User: The target is the flagellar assembly protein H domain protein from Streptococcus.

Target sequence: MEFFGNKPFTQQPERAISQTDQLLDYKSWSEEDRKMFSQLRMREEQALLAQDYALEQAEEKGLERGRAEGLERGRAEGIEQGIEQGLERGLERGRAEGIEKGREEGLKVGLVNLVRQGLLPSEVASQQLGMTVSEFEELL

Starting binder: SNPELARALQAIAIELVTIITKLFKADITDEEVIEGIDEAVDIAKEKARAAVEEYVDDPDEAEAIYEDSARLLDKIGNNFKAAL

The two are predicted to dock like this:
Amino acid sequence: MEFFGNKPFTQQPERAISQTDQLLDYKSWSEEDRKMFSQLRMREEQALLAQDYALEQAEEKGLERGRAEGLERGRAEGIEQGIEQGLERGLERGRAEGIEKGREEGLKVGLVNLVRQGLLPSEVASQQLGMTVSEFEELL
Amino acid sequence: SNPELARALQAIAIELVTIITKLFKADITDEEVIEGIDEAVDIAKEKARAAVEEYVDDPDEAEAIYEDSARLLDKIGNNFKAAL
Repeated sequence: MEFFGNKPFTQQPERAISQTDQLLDYKSWSEEDRKMFSQLRMREEQALLAQDYALEQAEEKGLERGRAEGLERGRAEGIEQGIEQGLERGLERGRAEGIEKGREEGLKVGLVNLVRQGLLPSEVASQQLGMTVSEFEELL
Repeated sequence: SNPELARALQAIAIELVTIITKLFKADITDEEVIEGIDEAVDIAKEKARAAVEEYVDDPDEAEAIYEDSARLLDKIGNNFKAAL
């Protein structure tokens, strides 16, 4: 499953990367590949000489990661607060819109019922709803 | 057959509907709308009784007309309370 192994580097202990991760296609080994493998062994000996440099780089990267993690936490807390505030505002607006819509529909139904029962003229009912008599009578 | 009484009772019913419409449009709770409707119906009944007593001399006839009017006003109130 290495064809899409372009994952970013993770903070792993400084140990040699598994040879299987780098040498998955053994069939493609040419004479040049074998020479390169031998050179990689020689480079392993030189890695001990760069140990002081690697420690300095690890410390600098550690400080940089600490700063990035602090910013990421600040963003996560801000997003969480934004979601909470957005949910509260959305519930308040949804409640208000639901009450207004329910009130408008309820008033319409109530006026239609009175007109159908002969208890109120269509002209009066339509005025209460702010519509024409013709529009109101389509609801009957 | 008193046309002046009929007009007075109709005006009372229309006024009640107008008040209920305003309650439905107000930024208040459903419980406050219900309470407002109940109060408006009670006031409308008081007006209806006054109108009947003004125009009808026979007390038995007056009471019968008032009772019919009160039932109508209750129906209007209940109709809108059911629509909440």

All structures and binding outcomes here are computed, not measured.

The first step changes the binder's L to K at position 72, where the leucine rests against target L119. What happens?

Model: Predicted binding is improved, and this variant becomes the current lead. The binder shifts, with K72 still against target L119. Lysine's long hydrocarbon stem may preserve the contact while its charged tip reaches water.

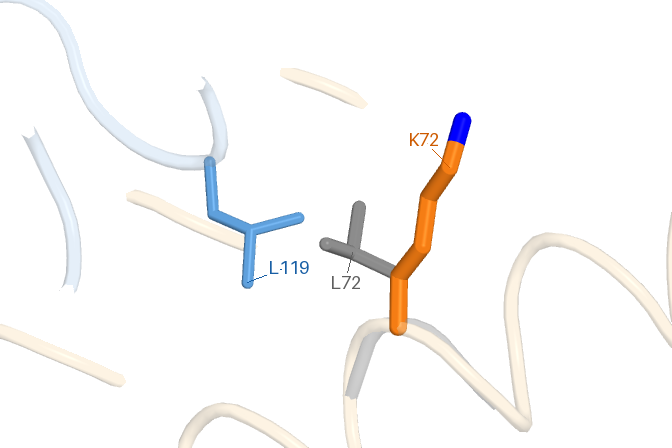
L to K at position 72 near target L119, with the old side chain gray, the new one orange and target residues blue. Each close-up shows one of several predicted models, with close polar atoms joined by dashes; only those that persist from model to model count as bonds in the text.

User: What about T to W at position 29 with Y to S at position 55? Binder T29, in a loop, grazes target R103, while Y55 in helix 2 has no lasting target contact.

Model: The pair is predicted to be harmful, though with some doubt, and is dropped. W29 also only grazes target R103, and S55 makes no steady contact. The binder adopts a different pose, but these contacts don't explain the result.

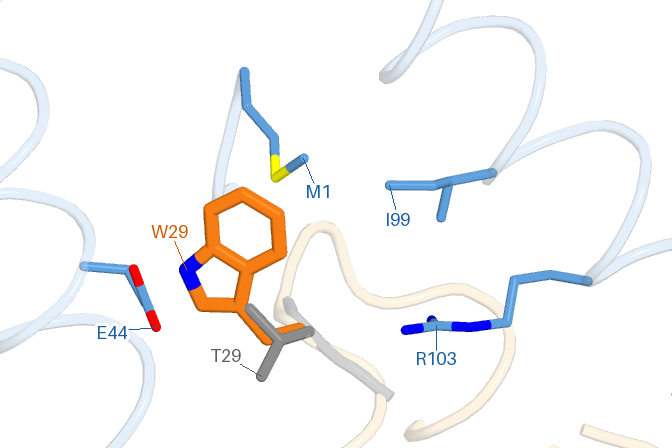
T to W at position 29, with target M1, E44, I99 and R103.

User: Next is E to W at position 54 with L to W at position 84. Binder E54 in helix 2 has no steady partner, and the terminal L84 brushes target R103.

Model: Predicted binding is far weaker, so the current lead stays. No reliable pose emerges, leaving no contacts to interpret and no way to blame either tryptophan alone.

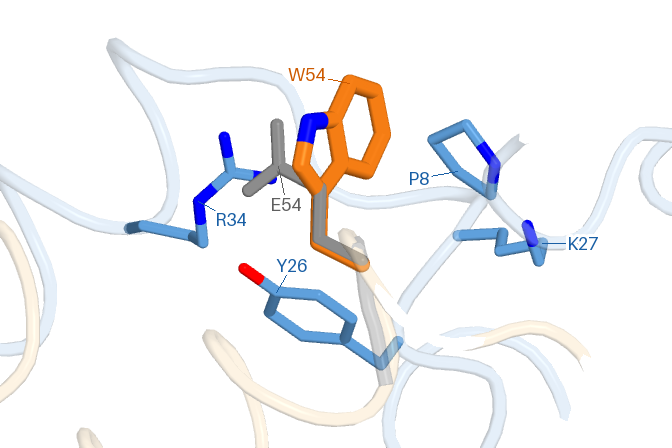
E to W at position 54, overlaid on the earlier pose near target P8, Y26, K27 and R34.

User: And I to E at position 43 with K to I at position 75? Binder I43 in helix 2 makes no steady contact, and K75 in helix 3 skims target Q117 and L119.

Model: This is expected to be a stronger binder, and both mutations join the current lead. In a shifted pose, I75 settles against target L119, while E43 stays off the interface. A better hydrophobic match is plausible, though neither mutation is tested alone.

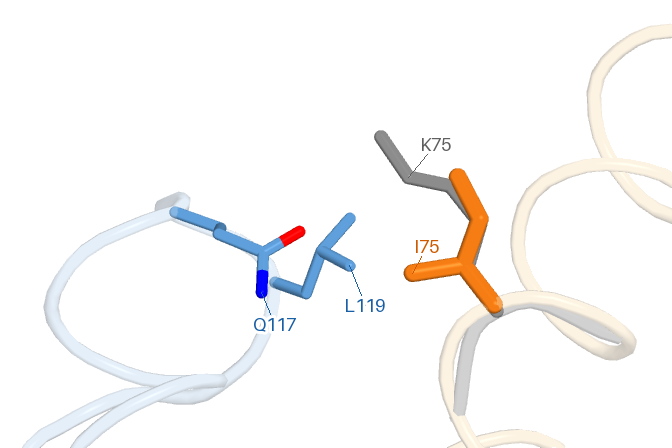
K to I at position 75, with target Q117 and L119.

User: What does F to H at position 24 do? This helix 1 phenylalanine lies against target R103, G106 and L107, and its backbone hydrogen bonds to R103.

Model: Predicted binding is reduced, so F24 stays. Histidine keeps the backbone bond and the contact with target L107 but loses the packing against R103 and G106. Its smaller, more polar ring probably covers this patch less well.

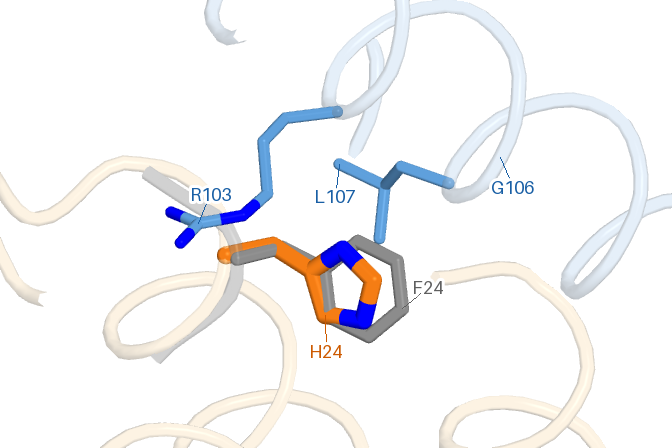
F to H at position 24, with target R103, G106 and L107.

User: Suppose it is F to E at position 24, on that same patch, with I to Y at position 76, where the helix 3 isoleucine touches target L114?

Model: Predicted binding is greatly reduced, and neither is kept. The binder cannot be placed with confidence. Glutamate may suit the nonpolar contacts poorly, or tyrosine may crowd target L114.

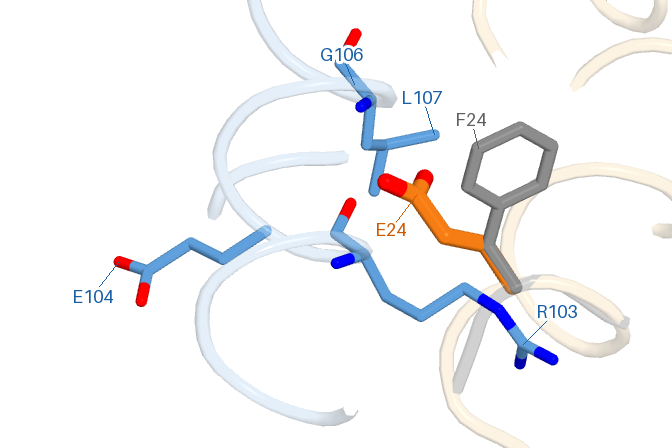
F to E at position 24, overlaid on the earlier pose near target R103, E104, G106 and L107.

User: How about K to R at position 25 with A to Q at position 83? Binder K25 in helix 1 just reaches target L107 and Q128, and A83 in helix 3 sits on target G106.

Model: The step is predicted to be helpful, and both mutations are carried forward. As the pose shifts, R25 forms a salt bridge with target E104, lies along L107 and hydrogen bonds to the backbone of Q128. Q83 covers target V109 as well as G106. Arginine's broad charged group may bridge partners that lysine reaches poorly, but the gain belongs to the pair.

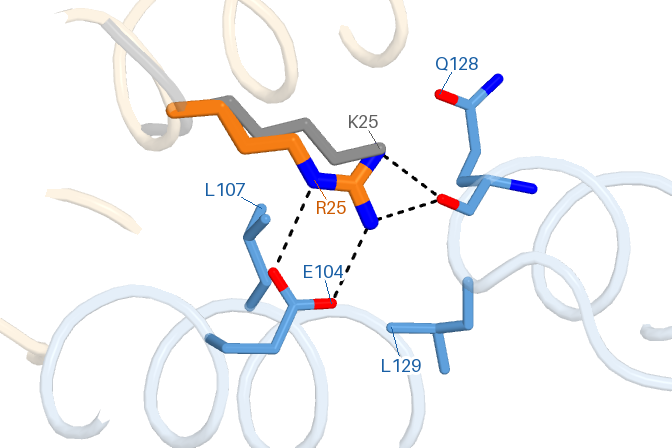
K to R at position 25, with target E104, L107, Q128 and L129.

User: Now take K to R at position 47 with N to E at position 79. Binder K47 in helix 2 has no steady contact. N79 in helix 3 touches target G110 and L114 and hydrogen bonds to N113 and the G110 backbone.

Model: Predicted binding is essentially unchanged, so the current lead stands. R47 stays off the interface. E79 loses the bond to target G110 but keeps the other contacts and adds packing against N113, perhaps an even trade.

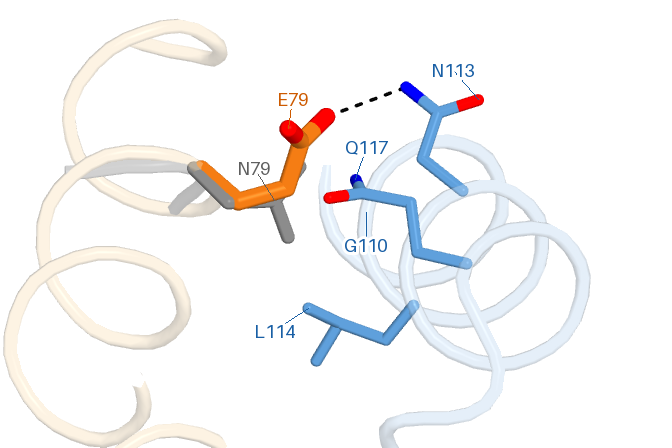
N to E at position 79, with target G110, N113, L114 and Q117.

User: What follows from V to E at position 17? This helix 1 valine nestles against target L120 and Q128.

Model: The variant is expected to be a much weaker binder and is set aside. E17 touches target L111, L120 and Q128, but the pose shifts. Binder T18 and T21 lose their hydrogen bonds to target Q128, and binder F24 leaves target G106. Burying a charge among leucines probably unsettles the helix's fit.

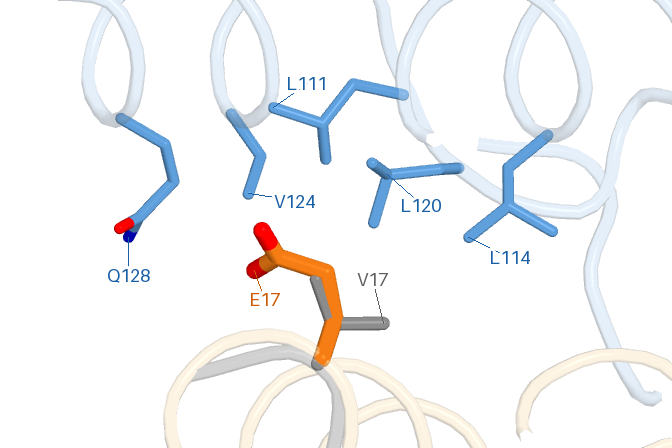
V to E at position 17, with target L111, L114, L120, V124 and Q128.

User: And F to W at position 24 with L to Y at position 84? The phenylalanine covers target R103, G106 and L107, and the leucine brushes R103.

Model: Together they are predicted to be very harmful, and both are dropped. W24 covers the same residues but now hydrogen bonds to the backbone of target R103, while Y84 has no steady contact. The binder shifts: its Q83 gains a bond to the target G106 backbone but leaves V109, and its N79 stops packing against target G110. The larger ring at 24 may displace helix 3, though the tyrosine could contribute.

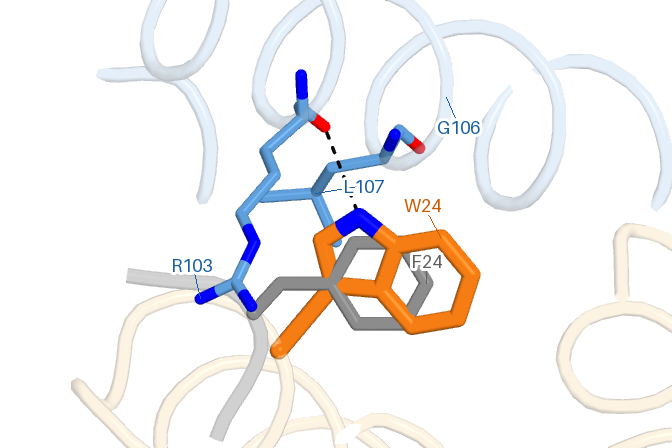
F to W at position 24, with target R103, G106 and L107.

User: Consider I to A at position 76 with Q to F at position 83. The isoleucine meets target L114, and the glutamine meets target G106 and V109.

Model: Predicted binding is weaker, so neither is adopted. Both new residues keep those partners, but in the shifted pose binder I75 and N79 lose their packing against target L119 and G110, respectively. Too little bulk at 76 or too much at 83 may tilt helix 3.

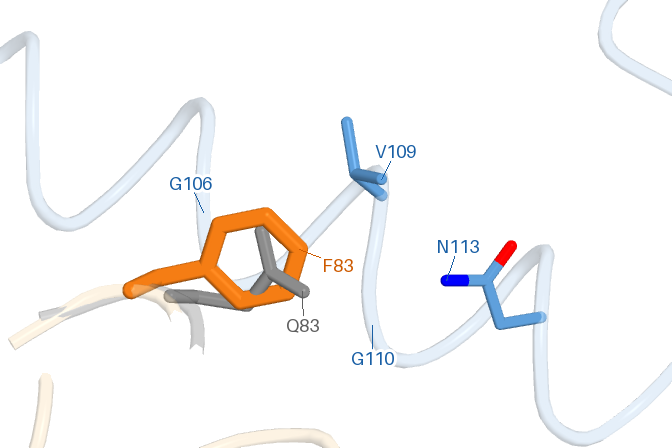
Q to F at position 83, with target G106, V109, G110 and N113.

User: What of N to V at position 79 with Q to A at position 83? The asparagine bonds to target G110 and N113 and touches L114, while the glutamine spans target G106 and V109.

Model: The pair is predicted to be harmless but does not replace the current lead. The pose shifts, V79 rests against target G110, N113 and L114 without hydrogen bonds, and A83 touches only target G106. Packing apparently can stand in for those bonds.

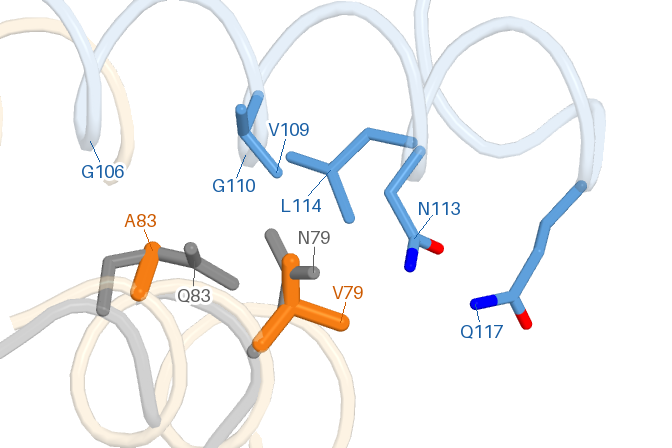
N to V at position 79 and Q to A at position 83, with target G106, V109, G110, N113, L114 and Q117.

User: And N to I at position 79 alone, starting from those same contacts?

Model: Predicted binding is about the same, and N79 stays. With a shift in pose, isoleucine also lies against target G110, N113 and L114, again suggesting that the hydrogen bonds are replaceable.

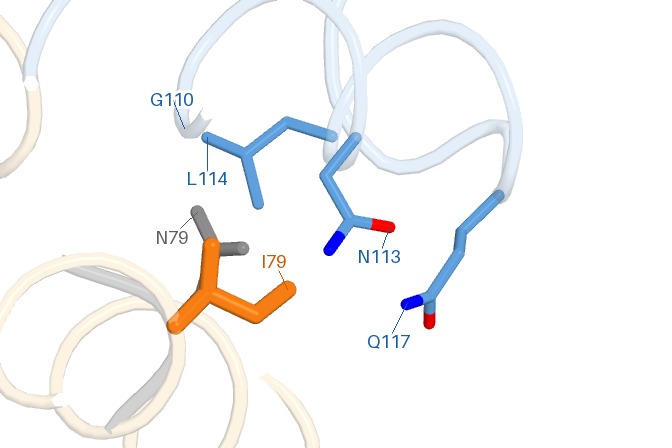
N to I at position 79, with target G110, N113, L114 and Q117.

User: How does I to V at position 76 fare with L to M at position 84? The isoleucine leans on target L114, and the leucine grazes target R103.

Model: This step leaves predicted binding roughly unchanged and is not kept. The pose shifts, V76 still reaches target L114, and M84 lies against target R103. Valine may retain enough bulk, or methionine may offset a small loss.

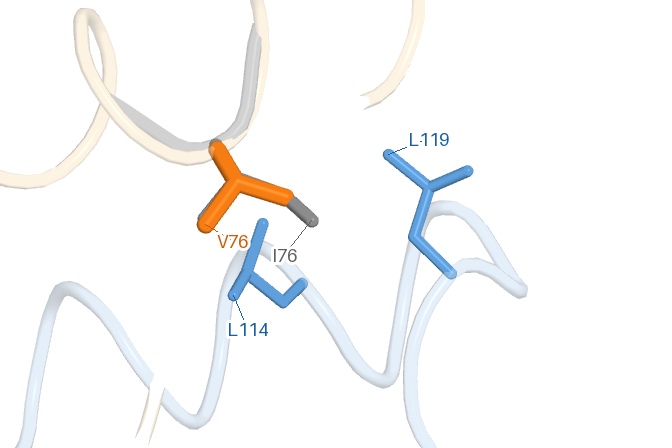
I to V at position 76, with target L114 and L119.

User: What about R to K at position 49, a helix 2 site without steady target contact?

Model: The mutation is predicted to be harmless, and the current lead remains. Although the pose shifts, lysine also stays off the target, and keeping the charge probably disturbs little.

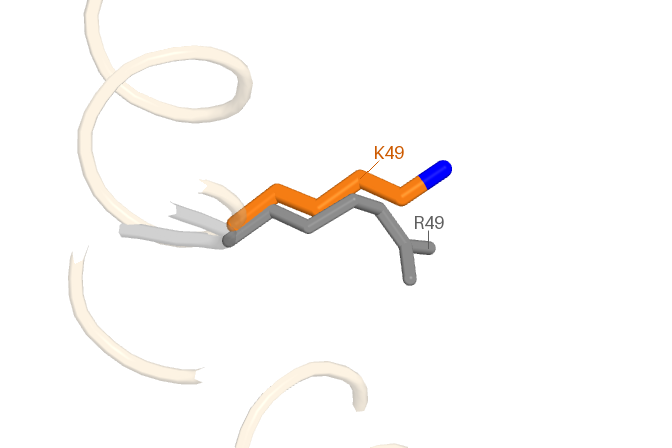
R to K at position 49, with no target residue near enough to draw.

User: Then R to E at position 25 with I to L at position 75? The arginine engages target E104, L107 and Q128, and the isoleucine rests on target L119.

Model: Predicted binding is reduced, so both are discarded. The pose shifts, and E25 loses the salt bridge and hydrogen bond, only skimming target L107 and Q128. L75 has no steady contact. Repulsion from target E104 and the lost packing could both matter.

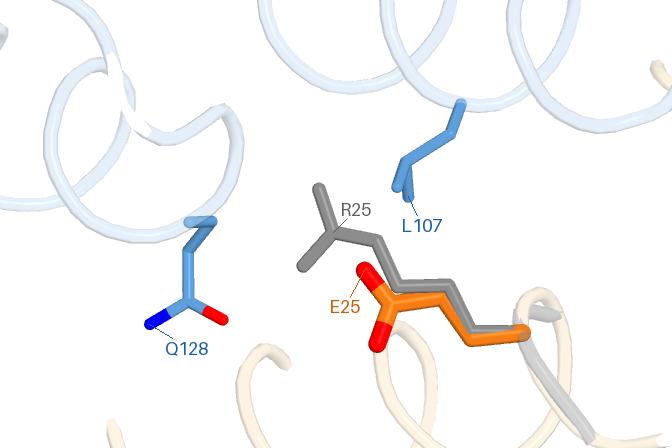
R to E at position 25, with target L107 and Q128.

User: Which design is best overall?

Model: The best combines K to R at position 25, I to E at position 43, L to K at position 72, K to I at position 75 and A to Q at position 83. Its predicted binding is far stronger than the starting binder's, and its interface is modelled with confidence.

Final binder: SNPELARALQAIAIELVTIITKLFRADITDEEVIEGIDEAVDEAKEKARAAVEEYVDDPDEAEAIYEDSARKLDIIGNNFKAQL

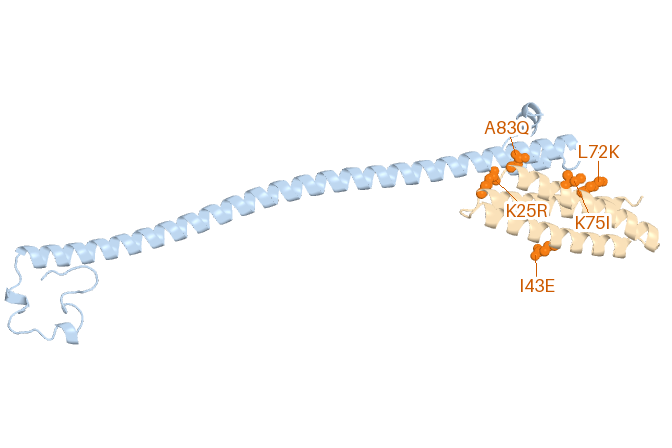
The whole final complex, with the target pale blue, the binder pale orange and side chains that differ from the start as orange spheres.

User: What does this target want from a binder?

Model: The predictions favor nonpolar side chains along its leucine-rich surface: binder I14 on target V124, V17 on L120, F24 on G106 and L107, I75 on L119, I76 on L114, and F80 across L107, G110, L111 and L114.

Around these, the favored design makes polar contacts. Binder T18 and T21 bond to target Q128, binder D30 and nearby backbone groups hold target R103, and binder R25 pairs with target E104. Lysine is preferred to leucine at binder position 72, while position 79 accepts polar or branched nonpolar residues.

In the binder, the predictions argue against glutamate at 17 and favor phenylalanine at 24 over every replacement tried. Paired mutations also suggest, less certainly, avoiding an acid at 25, alanine or tyrosine at 76, and aromatic rings at 83 or 84.